User: The target is the eIF-4F 25 kDa subunit from Steinernema, possibly just one domain of it: MDMPPAFSPIEKRALAEDSFKPEDGEKLNMLGNTFVLWYLENERNREWKDCVKEIGAFESVQGCLAVYLAVKPPSNLAFGYDYMLFKEGVKPMWEDENNRNGGRWRVSIESRKNHSYIRTDSYWHDLMEAFVEGHFADSEDILGIVVNRRSKGDKISVWTRDASNEEATERVGKELKKLLGMPKSDKMAYFAHKMEAGQAEM

The starting binder is a nanobody: EVQLVESGGGLVQPGGSLRLSCTASGMSFPFPIMGWYRQAPGNQRELAATILTRLMINYADSVKGRFTISRDKNTVYLQMNSLKPEDTAVYYCHLELYLHRSPPTEYWGQGTQVTVSS

Here is the predicted structure of the unmutated complex.
């Protein structure tokens, strides 16, 4: 299928390919980091780590656009499924050495209001832009972002390196709240991975 | 329905400044490409500036260093400094949307007049 005519040749190729790679001499707008998009499949009787699949990686604005447009928006995921976007070298798991002492700001989207799925998609793309371009003051310590598609209300999270760094954690939370423009019905809280992992061991 | 609401035009002396703004009303959009085109009397419409992200901005050579484009979600701004008479034109807000598995869609504002005259 031909790409829409408004895309440049580089963007047309990125949208058409499962794994975008620039040709020699093509100039890209570099992000400064490589990011990997992962997908969580909600499959019974499999270990959680076996349900996590890599979708694609990118290190440029063009690559990011290609990956973003190649997949359906979070609101079209089946319940129980996730997208997880992490810096290269960081697995989207609490057990990864980069995440072990970290935590996450979690935004809970109220599910009982009409059009809550609009906020899920809007929050995800605004957060993705801010994350990949390093808009947060503590960008080096933000390791990934996650969207959880859930029947009781979607979740969007920012994963940070060090849960004990109270000053940085508070700064990230303030910037996140400002970024998303959350209504009062949406909630935000921080969780250290170690404490949540202990609760999830059943 | 998407509508582009522009503001900020007017009359200014050479060397002065103006700030244009444009909001795309409607539902939230992934990756809006927003920008400003301008058309002086007797001329073709030409690009002034476009933005997708802070890292993907394009300026016409005639405005580089004097104009600054920025975007906050669905609102785009054009800060125009050191204005010259040749900047006199109607400035049009432009939006181009890229959606999953759809052709891109574009929208134009109605235009706002900028006049640089002593």
């Amino acid at each position: 299928m031909d790409m829409p005519p408004a895309f440049s040749p580089i963007e047309k190729r990125a949208l058409a390919e499962d794994s975008f790679k620039p040709e020699d001499g093509e100039k890209l707008n570099m992000l400064g980091n490589t990011f990997v998009l992962w997908y969580l499949e909600n499959e019974r009787n499999r270990e959680w780590k076996d349900c996590v699949k890599e979708i694609g990686a990118f290190e440029s604005v063009q690559g990011c656009l290609a990956v973003y447009l190649a997949v359906k928006p979070p609101s079209n995921l089946a319940f129980g499924y996730d997208y997880m976007l992490f810096k290269e070298g960081v697995k989207p798991m609490w057990e990864d050495e980069n995440n072990r002492n970290g935590g996450r700001w979690r935004v809970s989207i109220e599910s009982r209001k009409n059009h809550s799925y609009i906020r899920t998609d809007s929050y995800w793309h605004d957060l993705m832009e801010a994350f990949v371009e390093g808009h947060f003051a503590d960008s080096e310590d933000i390791l990934g972002i996650v969207v959880n598609r859930r029947s009781k209300g979607d979740k969007i999270s920012v994963w940070t390196r060090d849960a004990s760094n109270e000053e940085a954690t508070e700064r990230v939370g303030k910037e996140l709240k400002k970024l998303l423009g959350m209504p009062k019905s949406d909630k935000m809280a921080y969780f250290a991975h170690k404490m949540e992992a202990g609760q999830a061991e059943m | 329905e998407v509508q582009l609401v522009e503001s900020g035009g007017g009359l200014v002396q050479p060397g002065g400044s103006l700030r244009l703004s444009c909001t795309a009303s409607g539902m939230s959009f992934p990756f809006p490409i927003m920008g400003w085109y301008r058309q002086a009397p007797g001329n073709q419409r030409e690009l002034a500036a476009t933005i997708l992200t802070r890292l993907m901005i394009n300026y016409a050579d005639s405005v580089k260093g004097r104009f600054t484009i920025s975007r906050d979600k669905n609102t785009v701004y054009l800060q125009m400094n050191s204005l010259k008479p040749e900047d006199t034109a109607v400035y049009y807000c432009h939006l181009e949307l890229y959606l999953h598995r759809s052709p891109p869609t574009e929208y134009w504002g109605q235009g706002t007049q900028v006049t640089v005259s002593s």

How does it sit?

Model: All structures and outcomes here are computed, not measured. Numbering runs sequentially along each chain, with no antibody scheme.

In CDR1, M27 lies against the target's I118, P30 against Y68, and F31 against L65 and Y68. In CDR2, T53 hydrogen-bonds to the target's E133 and R54 to H135, while L55 and M56 cover V61 and its surroundings. In CDR3, Y98 meets the target's L69, and H100 hydrogen-bonds to the backbone of L69 and V71. Framework R71 forms a salt bridge with the target's E129.

User: Is the combination P30D, L55F and P103K harmful or helpful?

Model: Very harmful, the predictions suggest, and no reliable pose emerges. L55 normally nestles among the target's L31, V61 and E133, with a backbone hydrogen bond to N29. Phenylalanine may be too bulky there, while D30 puts a charge where proline meets the target's Y68. P103, in CDR3, has no steady contact to lose.

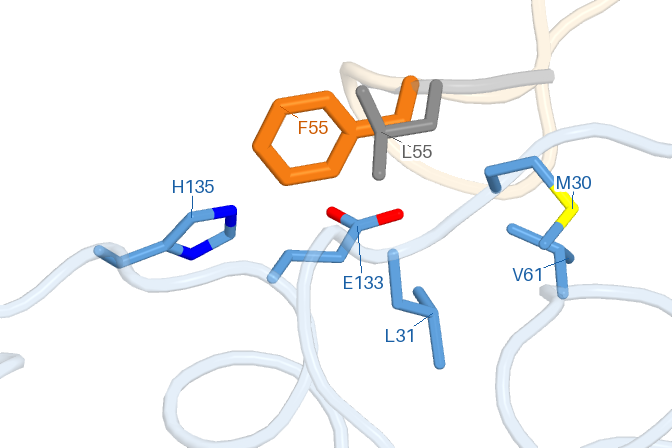
L55F, laid onto the earlier pose, near target M30, L31, V61, E133 and H135, with the old side chain gray, the new one orange and target residues blue. In every panel, a dashed line is a polar contact in that particular model; the discussion ignores those that don't recur across predictions.

User: True or false: relative to the starting design, L55M with P104Y would favor binding.

Model: False; it is predicted to disfavor binding, and the pose is uncertain. Methionine is hydrophobic too, but may fit beside the target's L31 and V61 less well than branched leucine. P104 is off the interface, though replacing it could loosen CDR3.

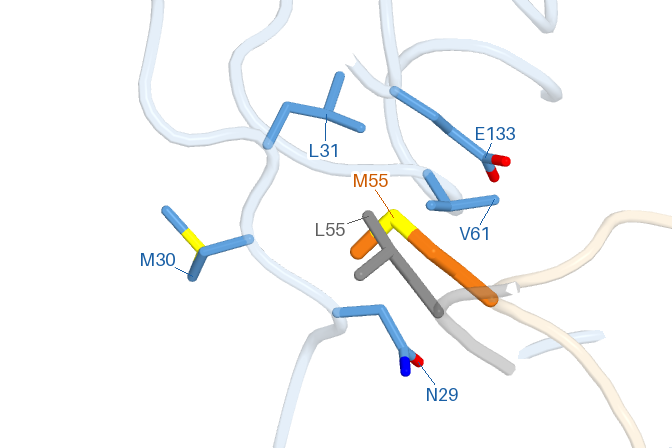
L55M beside target N29, M30, L31, V61 and E133.

User: Is the P30G, P32N, M56A variant predicted to be the better binder?

Model: Yes, far better, and it becomes the working design. A56 keeps methionine's contact with the target's V61 and trades E11 for N29. G30 only grazes Y68 and H125, and position 32 makes no steady contact either way. The pose shifts: binder F29 reaches S122, F31 reaches C64 and L52 reaches V61, while R71 loses its salt bridge. A freer CDR1 and a smaller residue at 56 may let the loops settle, but their contributions can't be separated.

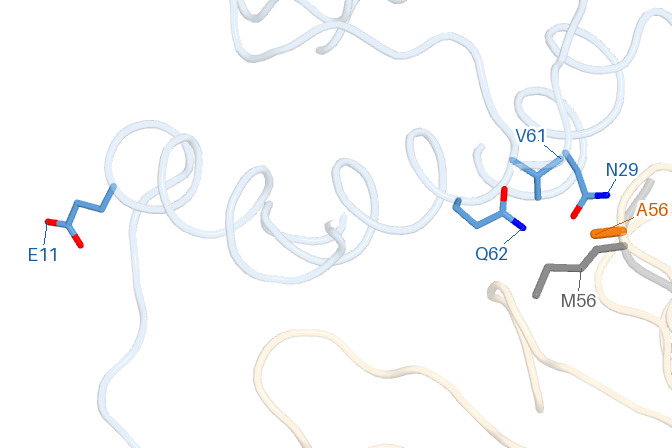
M56A beside target E11, N29, V61 and Q62.

User: Would T53P, L55G and Y98V be a step backward?

Model: Yes, predicted binding worsens sharply, with no dependable pose. Proline lacks the hydroxyl that T53 can offer the target's E133, and glycine removes the leucine lying against L31. Valine is probably too short to replace Y98 across the target's helical L65 and L69.

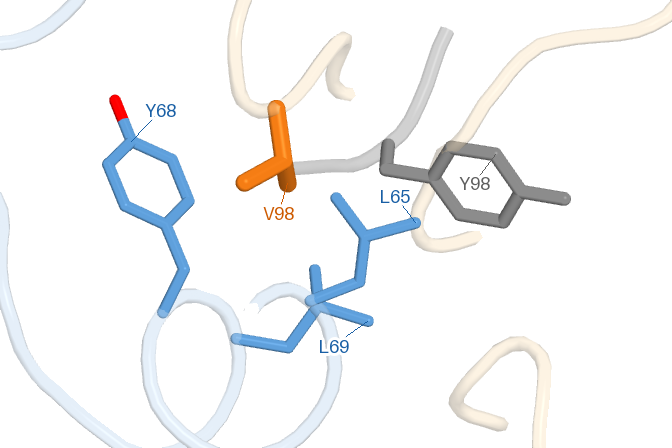
Y98V beside target L65, Y68 and L69.

User: Are F29A and L52R harmful or helpful?

Model: Strongly harmful, by prediction, and the binder finds no convincing placement. F29 rests against the target's D121 and S122, which alanine would struggle to reach. L52 covers the target's V61, a nonpolar spot that probably suits a charged arginine poorly.

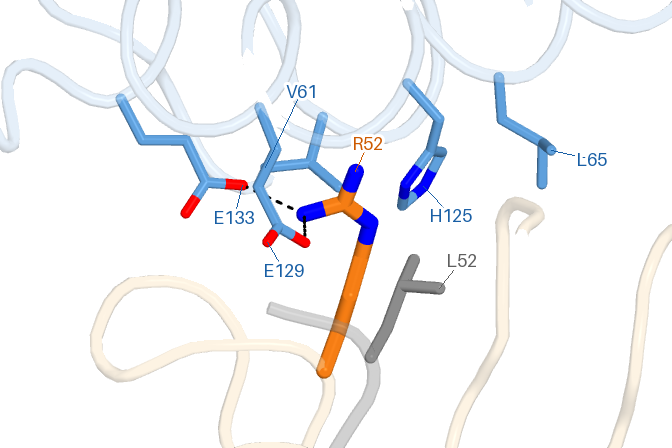
L52R beside target V61, L65, H125, E129 and E133.

User: True or false: G30N with L99R would improve on the working design.

Model: False; binding is expected to weaken. Yet N30 leans on the target's Y68 and hydrogen-bonds to it, where glycine hardly reaches, and R99 brushes L69 just as leucine does. The contacts don't explain the decline.

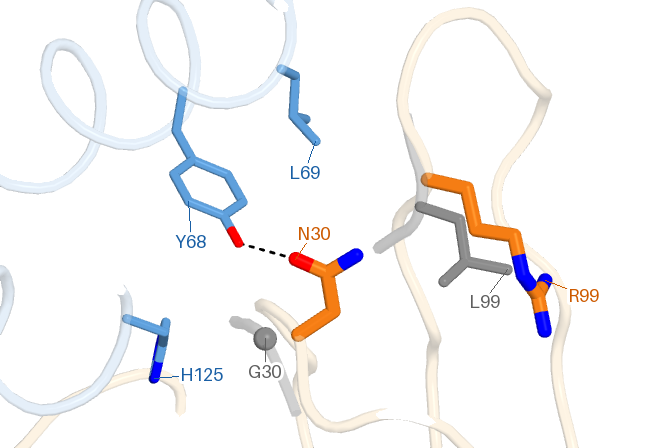
G30N and L99R beside target Y68, L69 and H125.

User: Is the R54F, H100R variant predicted to bind better?

Model: No, far worse, and it has no trustworthy pose. Phenylalanine replaces a flexible, polar arginine beside the target's H135. H100 fits against the target's V71–P73 loop and hydrogen-bonds to the backbone of L69 and V71. Arginine can donate such bonds too, but may be too long, and it brings positive charge near the target's K72.

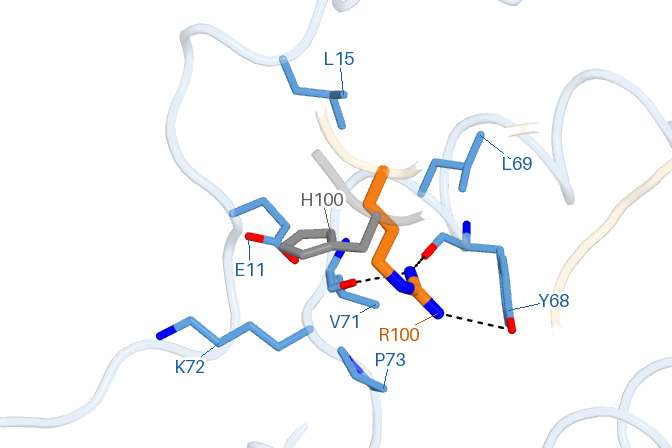
H100R beside target E11, L15, Y68, L69, V71, K72 and P73.

User: Would T53P with L99E set the binder back?

Model: Yes, a long way in the predictions, leaving the pose unresolved. L99 only skims the target's L69, whereas T53 lies against E129 and E133 and hydrogen-bonds to the latter. Proline would lose that bond and constrain CDR2, making it the likelier cause, though the new charge at 99 may contribute.

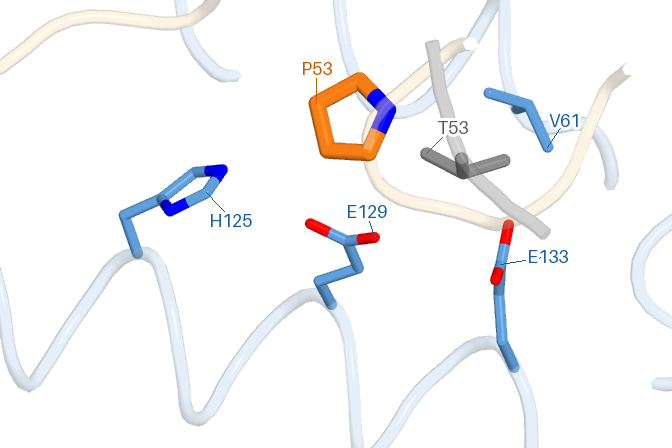
T53P, laid onto the earlier pose, near target V61, H125, E129 and E133.

User: Do F29Y, G30N and H100D harm or help?

Model: They harm predicted binding. Y29 keeps the target's S122 but loses D121, and N30 again hydrogen-bonds to Y68. D100 gives up histidine's backbone bonds and loop contacts, merely brushing L69, plausibly because aspartate cannot donate hydrogen bonds to carbonyls. The pose shifts, parting binder F31 from C64 and Y98 from L65.

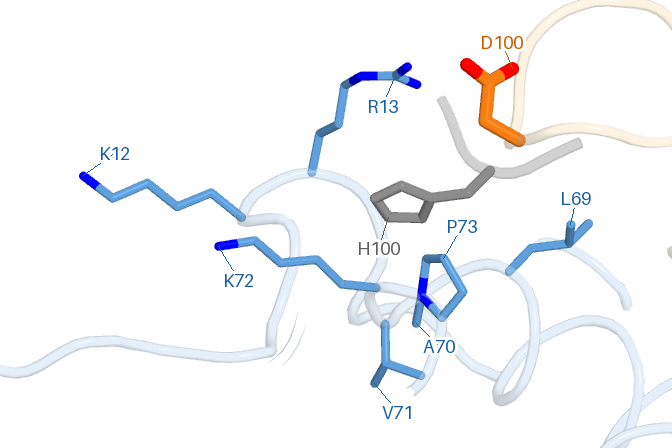
H100D beside target K12, R13, L69, A70, V71, K72 and P73.

User: True or false: F31L with L55T would favor binding.

Model: False; modelled binding is much poorer, with no credible pose. F31 fills a largely hydrophobic pocket formed by the target's C64, L65, Y68, H125 and M128, and leucine lacks its broad aromatic face. Threonine at 55 is shorter and more polar than the leucine that reaches the target's L31. Either loss could matter.

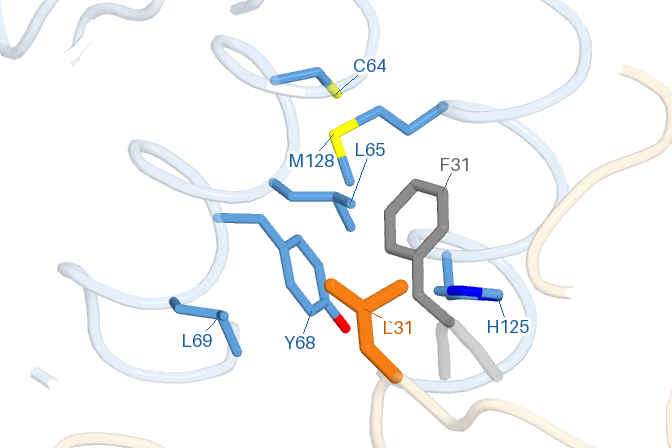
F31L beside target C64, L65, Y68, L69, H125 and M128.

User: Is the F31H, A56L variant predicted to be the better binder?

Model: No, much worse, and its placement is uncertain. Histidine keeps a ring in F31's pocket, but a smaller, polar one that may suit the target's L65 and M128 poorly. Leucine adds bulk where A56 sits close to N29 and V61, and could crowd them.

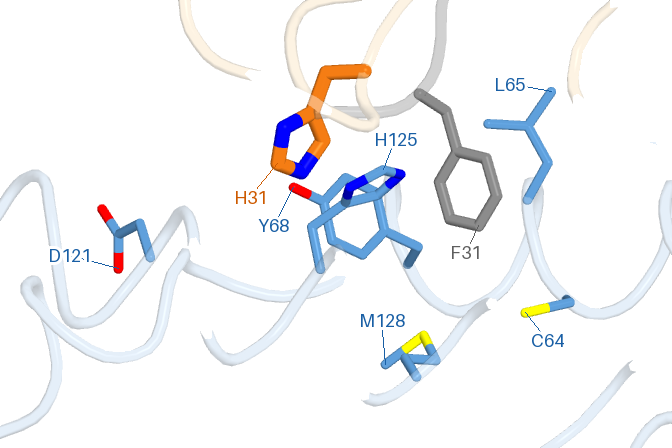
F31H, laid onto the earlier pose, near target C64, L65, Y68, D121, H125 and M128.

User: Would Y98F with L99Q be a step backward?

Model: No, a predicted step forward, and this becomes the working design. F98 covers the target's L65 and L69 as tyrosine does, and Q99, like leucine, only grazes L69. The pose shifts and H100 loses touch with P73. Dropping a hydroxyl beside leucines and making a peripheral residue polar are both plausible gains, but the contacts don't settle it.

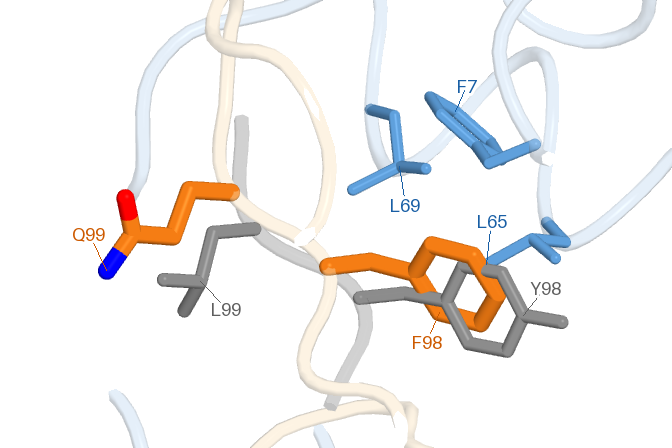
Y98F and L99Q beside target F7, L65 and L69.

User: Is R54L with L55A harmful or helpful?

Model: Decidedly harmful, as modelled, with no reliable pose. Leucine removes R54's charge beside the target's H135 and near acidic E133. Alanine could in principle keep L55's backbone bond to N29, but offers little side chain to lay against E133.

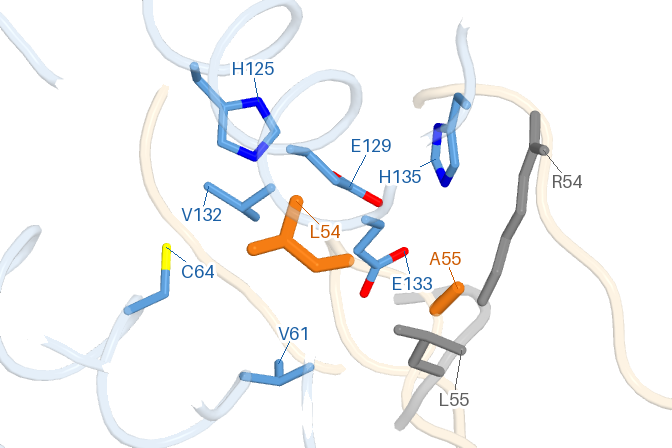
R54L and L55A, laid onto the earlier pose, near target V61, C64, H125, E129, V132, E133 and H135.

User: True or false: T53I with R54L would favor binding.

Model: False; it is predicted to disfavor binding heavily. I53 touches the target's V61, E129 and E133 but loses threonine's hydrogen bond. L54 leaves H135 and bonds to E133 through its backbone, as does L55, which also regains the target's L31. The added contacts apparently don't make up for placing greasy side chains beside glutamates.

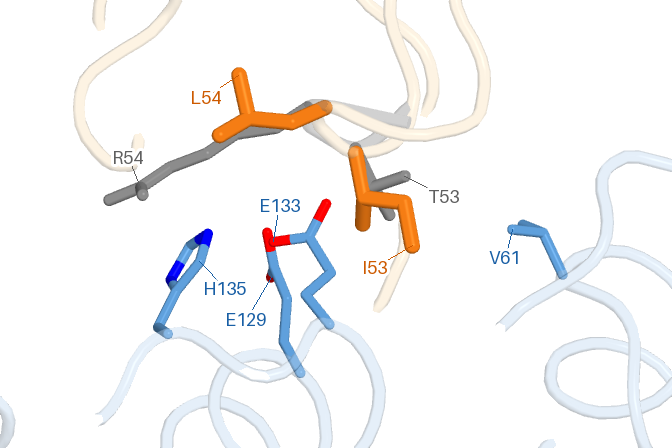
T53I and R54L beside target V61, E129, E133 and H135.

User: Is the I33R, R101G variant predicted to bind better?

Model: Yes, better, so both mutations are kept. Position 33 in CDR1 makes no steady contact before or after. G101 skims the target's E11 and L69 as arginine does, and also R13. The clearer change is next door: H100 moves a backbone-directed bond from L69 to Y68, and now rests against Y68 and P73. Framework K73 loses its salt bridge to the target's D126 and its bond to L179's backbone. Glycine may let CDR3 seat better, though I33R could act indirectly.

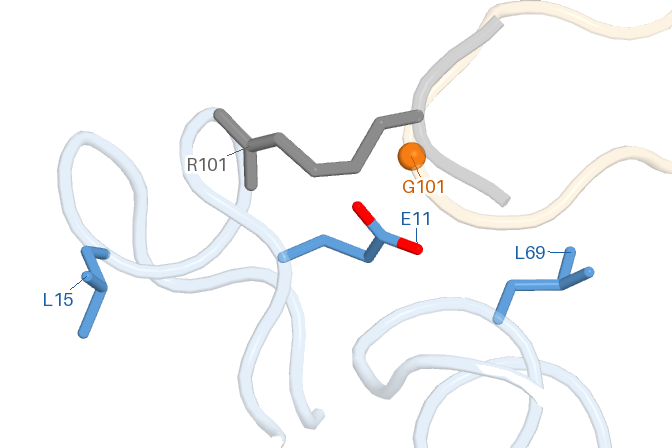
R101G beside target E11, L15 and L69.

User: Which design is best overall?

Model: That one, carrying P30G, P32N, I33R, M56A, Y98F, L99Q and R101G. It is predicted to bind far better than the start, with a confidently modelled interface: EVQLVESGGGLVQPGGSLRLSCTASGMSFGFNRMGWYRQAPGNQRELAATILTRLAINYADSVKGRFTISRDKNTVYLQMNSLKPEDTAVYYCHLELFQHGSPPTEYWGQGTQVTVSS

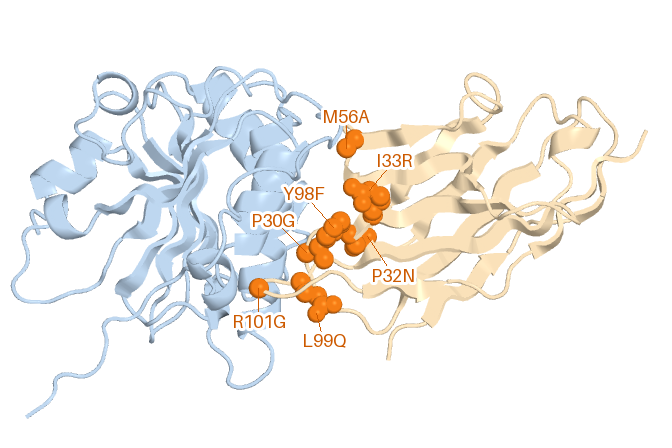
The final complex, with the target pale blue, the binder pale orange and side chains that differ from the start as orange spheres.

User: What does this target want from a binder?

Model: The predictions favor hydrophobic cover for its helices: F31 against the target's L65, Y68 and H125, F98 across L65 and L69, F29 against I118 and S122, and L52 on V61. In CDR2 they favor polar T53 and R54 by the target's E133 and H135, then leucine at 55 and a small residue at 56, both by N29. At 100 they favor histidine, bonding to the backbone of the target's Y68 and V71. At the edges, glycine at 30 and 101 and neutral glutamine at 99 accompany the gains.

They disfavor shrinking the aromatic residues, replacing L55 or H100, putting proline or greasy side chains at 53 and 54, adding bulk at 56, and placing charge at 52 or 99. Every design changes several residues at once, so each of these preferences is an inference.